The target was a Streptomyces protein of peptidase inhibitor family I36. Its site combined several strands, their neighbouring loops and a helical stretch, and the binder was a nanobody.

Target sequence: MRKHTARAMLIAGAMTLTTLATATPSQAAPGCAANAVCLWTKANGGGQLYTWKGGYVDLPSQFTDHVGSFRANRSAGFIDWKGGTKACRTVRAGDYADNYQKSFGKLIDAVGDKC

Starting nanobody: EVQLVESGGGLVQPGGSLRLSCAASGFTFSDALMSWVRQAPGKGLEWVATIEYDGSIKDYVDSVKGRFTISRDNAKKSLYLQMNSLRAEDTAVYYCAAEPFDGPFGPLGTGYRGQGTLVTVSS

Structures and binding effects alike were computed rather than measured, and may be mistaken. Numbering runs sequentially along each chain, without an antibody scheme. Each variant was built on the reference, the best design up to that point.

G106R placed arginine in the binder's CDR3, where glycine had grazed target Y96 and A97. With this mutation, predicted binding weakened sharply, and the reference stood. No reliable complex emerged, so crowding by the long side chain was only a possibility.

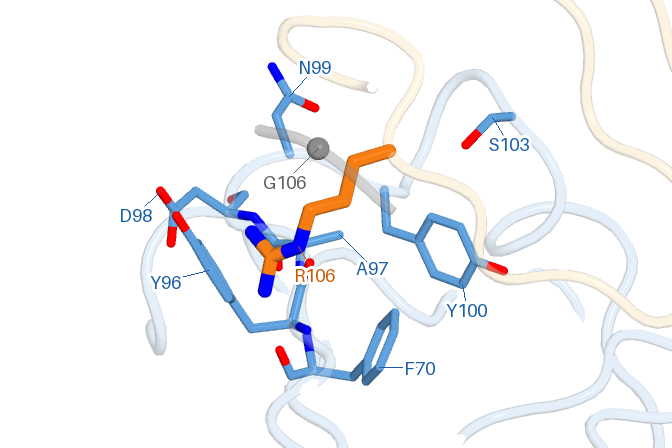
G106R is overlaid on the earlier pose near target Y96 and A97, with the old residue gray, the new orange and the target blue. The close-ups each come from a single predicted structure, whose polar contacts are dashed; the text follows the consensus of the predictions, so the two can differ.

E99W replaced a CDR3 glutamate that lay against target R89 and Y100 and hydrogen-bonded to both, as well as to the backbone of F104. The variant's predicted affinity was far lower than the reference's. Its placement was uncertain, but tryptophan probably could not reproduce the carboxylate's polar contacts.

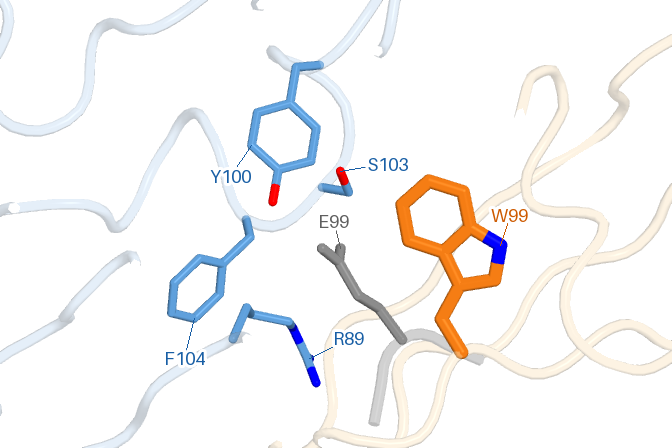
E99W is shown with target R89, Y100, S103 and F104.

Y53I changed a CDR2 tyrosine resting on target A87 and F104. After this mutation, computed affinity was much lower. No dependable pose was found; the shorter, branched side chain may have covered this nonpolar patch less well than a ring.

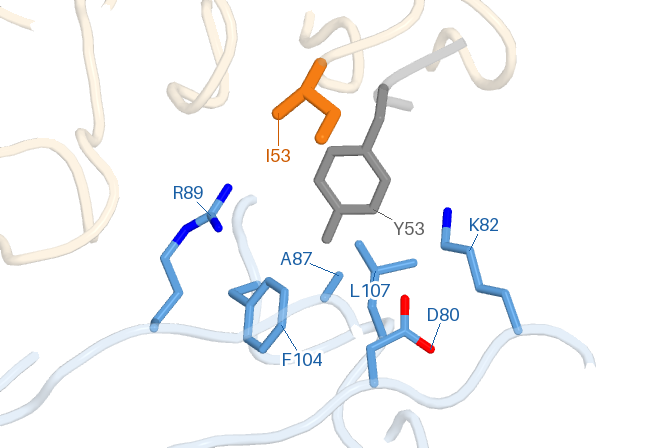
Y53I is shown near target A87, F104 and L107.

G106L put leucine at the glycine beside target Y96 and A97. The binder was predicted to hold the target less firmly, though the loss was smaller than with arginine. Again the pose was unresolved. Since leucine is neutral, charge alone seemed unlikely to explain both results.

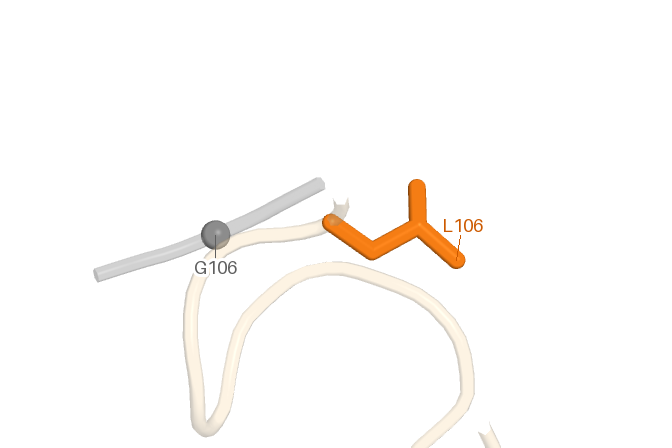
G106L is overlaid on the earlier pose, with no target residue near enough to draw.

G109F added a ring at another CDR3 glycine, in light contact with target A97, N99, Y100 and S103. Against the target, the variant was predicted to perform worse than the reference, which remained the starting design. Without a trustworthy pose, lack of room was just one plausible cause.

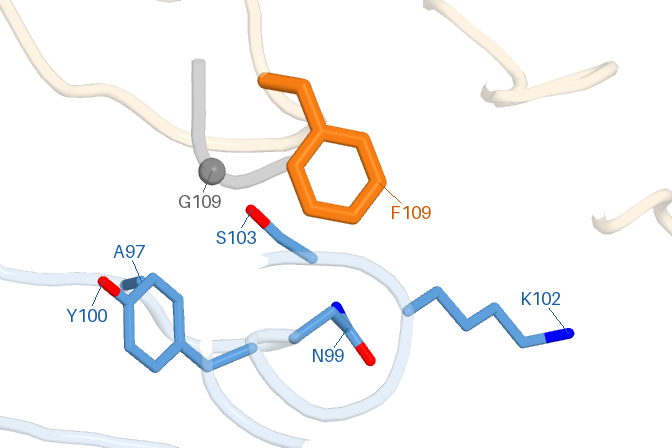
G109F is shown among target A97, N99, Y100 and S103.

F101L altered a CDR3 residue that leaned on target C88 and shared a backbone hydrogen bond with T90. Relative to the reference, modelled binding improved, and the mutation was kept. Leucine preserved both contacts, reached target F104 and bonded through its backbone to R89. That arginine gained a salt bridge with binder E99 and exchanged backbone partners, from binder D31 and E99 to G103 and P104. The smaller side chain may have let the loop settle around it.

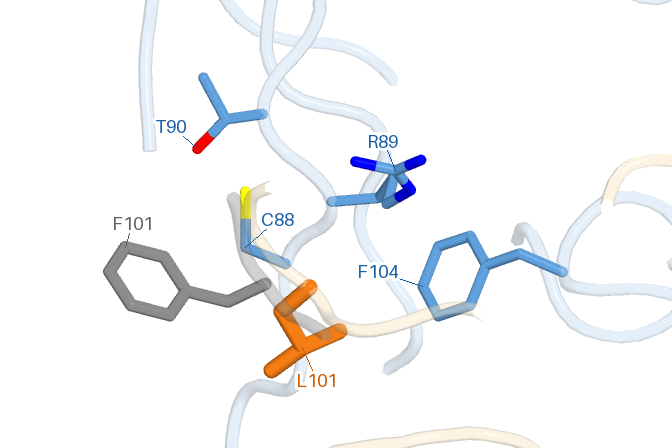
F101L is shown with target C88, R89, T90 and F104.

T110F enlarged a CDR3 threonine that only brushed target S103. With this mutation, predicted binding weakened greatly, and the F101L design remained the reference. No credible pose was obtained, leaving the loss unexplained by contacts.

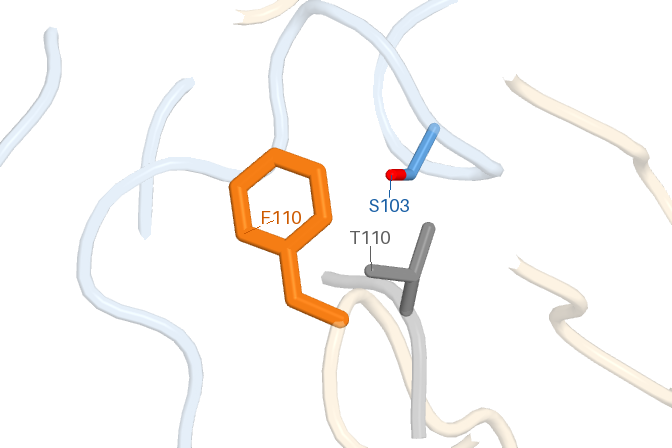
T110F is overlaid on the earlier pose beside target S103.

I57D introduced a negative charge in CDR2, where isoleucine had made no consistent target contact. The variant had higher predicted affinity and became the reference. Aspartate came just within reach of target K82. Attraction to that lysine, or removal of an unused hydrophobic group, could have helped, although no salt bridge appeared between them.

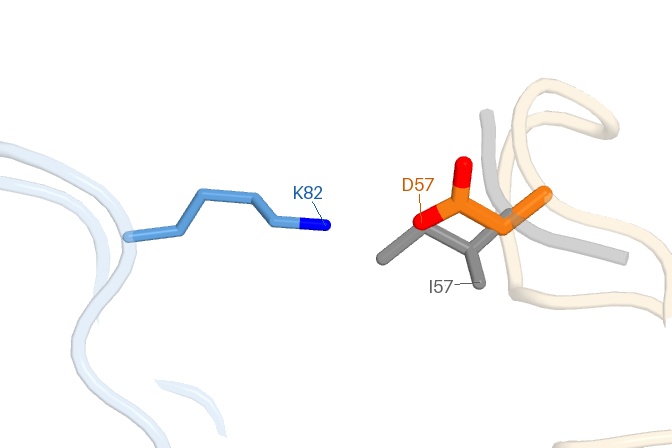
I57D is shown with target K82.

F105Q replaced a CDR3 ring nestled among target F70, R89, D95 and Y100. Afterwards, computed affinity was far lower, and phenylalanine stayed. Glutamine still met target F70 and D95 and hydrogen-bonded to R89 and Y100, but binder E52, Y53 and E99 each lost some packing. The new bonds apparently could not compensate for the missing aromatic surface.

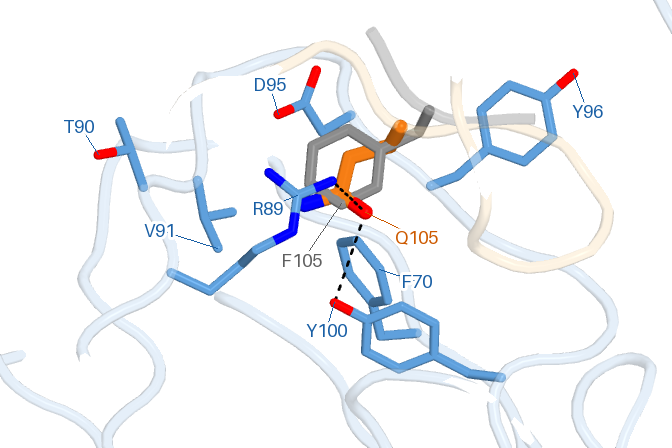
F105Q is shown near target F70, R89, D95 and Y100, with the old binder overlaid on the new pose.

Y53W exchanged the tyrosine over target A87 and F104 for tryptophan. The binder was predicted to hold the target more firmly, and the mutation was carried forward. The indole kept both contacts and extended to target L107, which binder L33 no longer lay against. Together with the isoleucine result, this suggested that the patch suited a broad aromatic face.

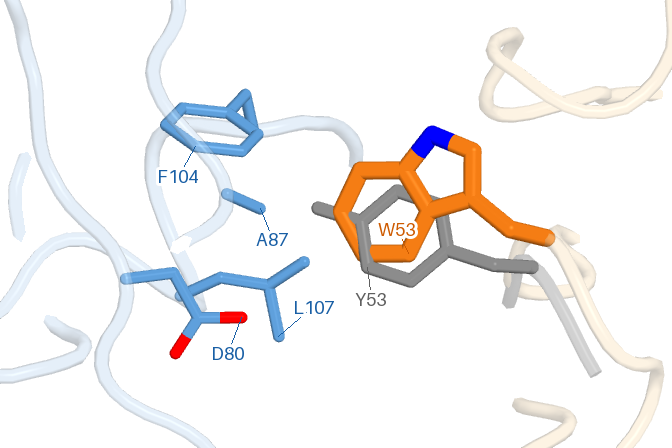
Y53W is shown with target D80, A87, F104 and L107.

F105L substituted an aliphatic group for the ring then contacting target F70, R89, V91, D95 and Y100. The variant was predicted to perform far worse than the reference. Leucine retained these neighbours except V91, while binder P100 lost its backbone bond to target R89. As glutamine had also fared poorly, the pocket probably needed the ring's size and flatness, beyond simple hydrophobicity.

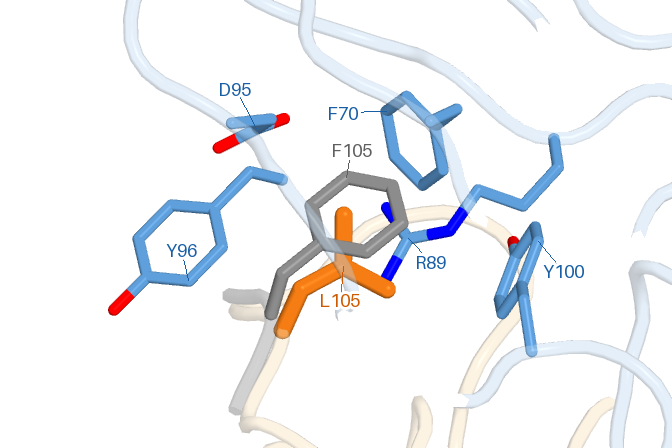
F105L is shown near target F70, R89, D95 and Y100, with the old binder overlaid on the new pose.

G106Y brought an aromatic side chain to the glycine skimming target Y96 and A97. Relative to the reference, modelled binding deteriorated severely, and no pose was convincing. Charged, aliphatic and aromatic replacements had all lost ground, suggesting a need for glycine's small size or backbone freedom.

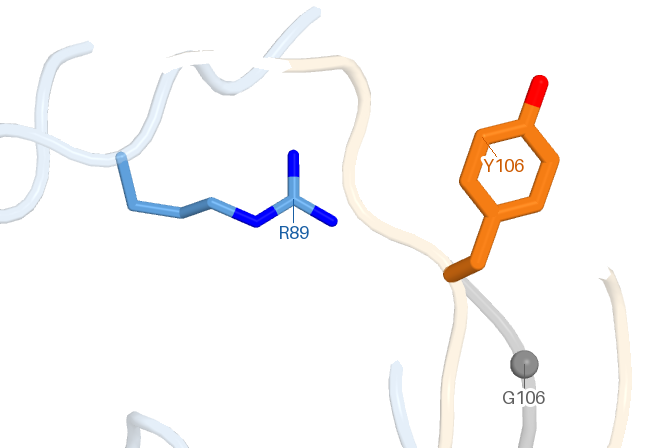
G106Y is overlaid on the earlier pose near target R89.

L101G removed the side chain from a residue whose only steady contact in this reference was its backbone bond with target T90. Predicted binding weakened sharply, so leucine was retained. That bond survived, but binder D102 lost its packing against T90. Binder P100 and G103 also lost their bonds to target R89, although binder D31 regained its own. Leucine may therefore have helped to shape the loop, which glycine would leave more flexible.

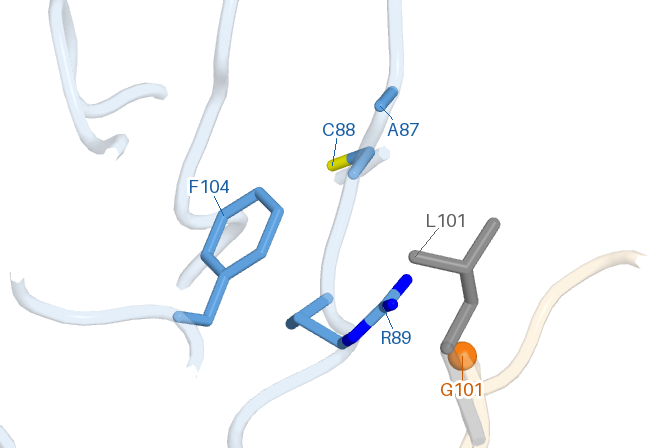
L101G is shown with target A87, C88, R89 and F104.

E52N/L108F/T110F changed CDR2 and CDR3 together. Binder E52 had formed a salt bridge with target K82 and touched L107; binder L108 had rested on target N99 and bonded through its backbone to S103; binder T110 had grazed that same serine. The variant's predicted affinity was higher, making it the reference. N52 had no persistent target contact, F108 kept the leucine's interactions and added target K102, and F110 lay against target K102 and S103. The rings may have gained by covering the lysine's hydrocarbon stem, but no single mutation could be credited. T110F alone had been strongly unfavorable in an earlier reference, so its effect probably depended on its surroundings.

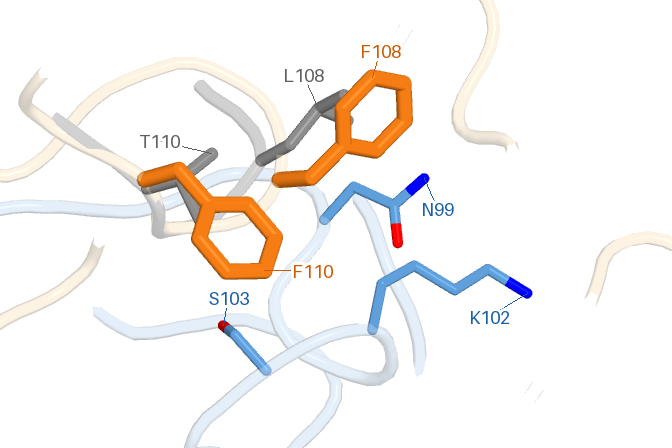
L108F and T110F are shown with target N99, K102 and S103.

D57Y/L101Y/G103Q replaced the aspartate lightly touching target K82 and L107, the leucine engaging target C88 and T90, and a glycine whose backbone bonded to target R89. The binder was predicted to hold the target less firmly, and the set was dropped. It adopted a different pose, with Y57 hydrogen-bonding to target N99 and lying against K102, while binder Y101 and Q103 made no stable contacts. Added bulk may have dislodged CDR3, though the individual effects could not be separated.

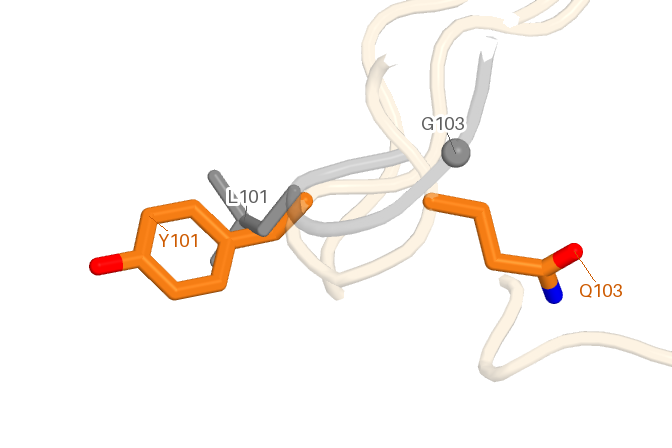
L101Y and G103Q are shown with the old binder overlaid on the new pose and no target residue near enough to draw.

D102T neutralized a CDR3 aspartate that sat against target T90 and formed a salt bridge with R92. The variant was predicted to perform about on par with the reference, which was retained. Threonine lost the bridge and only skimmed target R89 and T90. The ion pair perhaps contributed little overall, as is common when water competes for the charges.

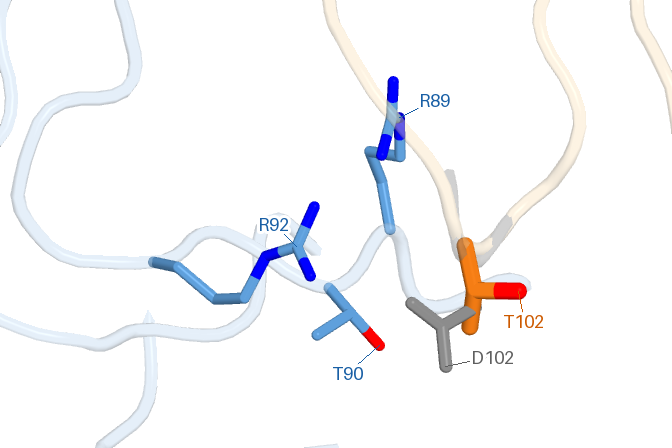
D102T is shown with target R89, T90 and R92.

The best design overall carried E52N/Y53W/I57D/F101L/L108F/T110F. Its predicted binding was far better than that of the start, and its interface was modelled with confidence.

Final nanobody: EVQLVESGGGLVQPGGSLRLSCAASGFTFSDALMSWVRQAPGKGLEWVATINWDGSDKDYVDSVKGRFTISRDNAKKSLYLQMNSLRAEDTAVYYCAAEPLDGPFGPFGFGYRGQGTLVTVSS

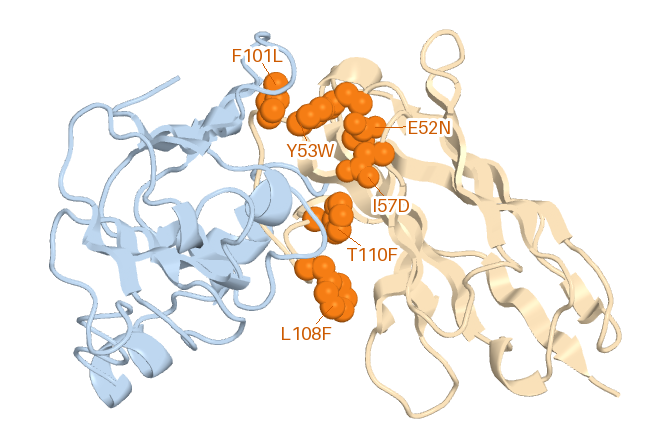
The final complex is shown with the target pale blue, the binder pale orange and the side chains that differ from the start as orange spheres.

Taken together, the predictions favored a CDR3 fitted around target R89. Binder E99 supplied a carboxylate for that arginine and target Y100, the backbones of binder P100, G103 and P104 added hydrogen bonds, and leucine at 101 appeared to support the loop. Aromatic surface was preferred at binder 105, with phenylalanine against target F70 and Y100, and at binder 53, with tryptophan across target A87, F104 and L107. Aspartate suited binder 57, near target K82, while phenylalanines at binder 108 and 110, beside target K102, were supported only as a set with N52. The charge at binder 102 seemed dispensable. The predictions argued against bulky replacements for binder G106 and G109, tryptophan at 99, glycine at 101, phenylalanine at 110 on its own, and loss of the ring at 53 or 105.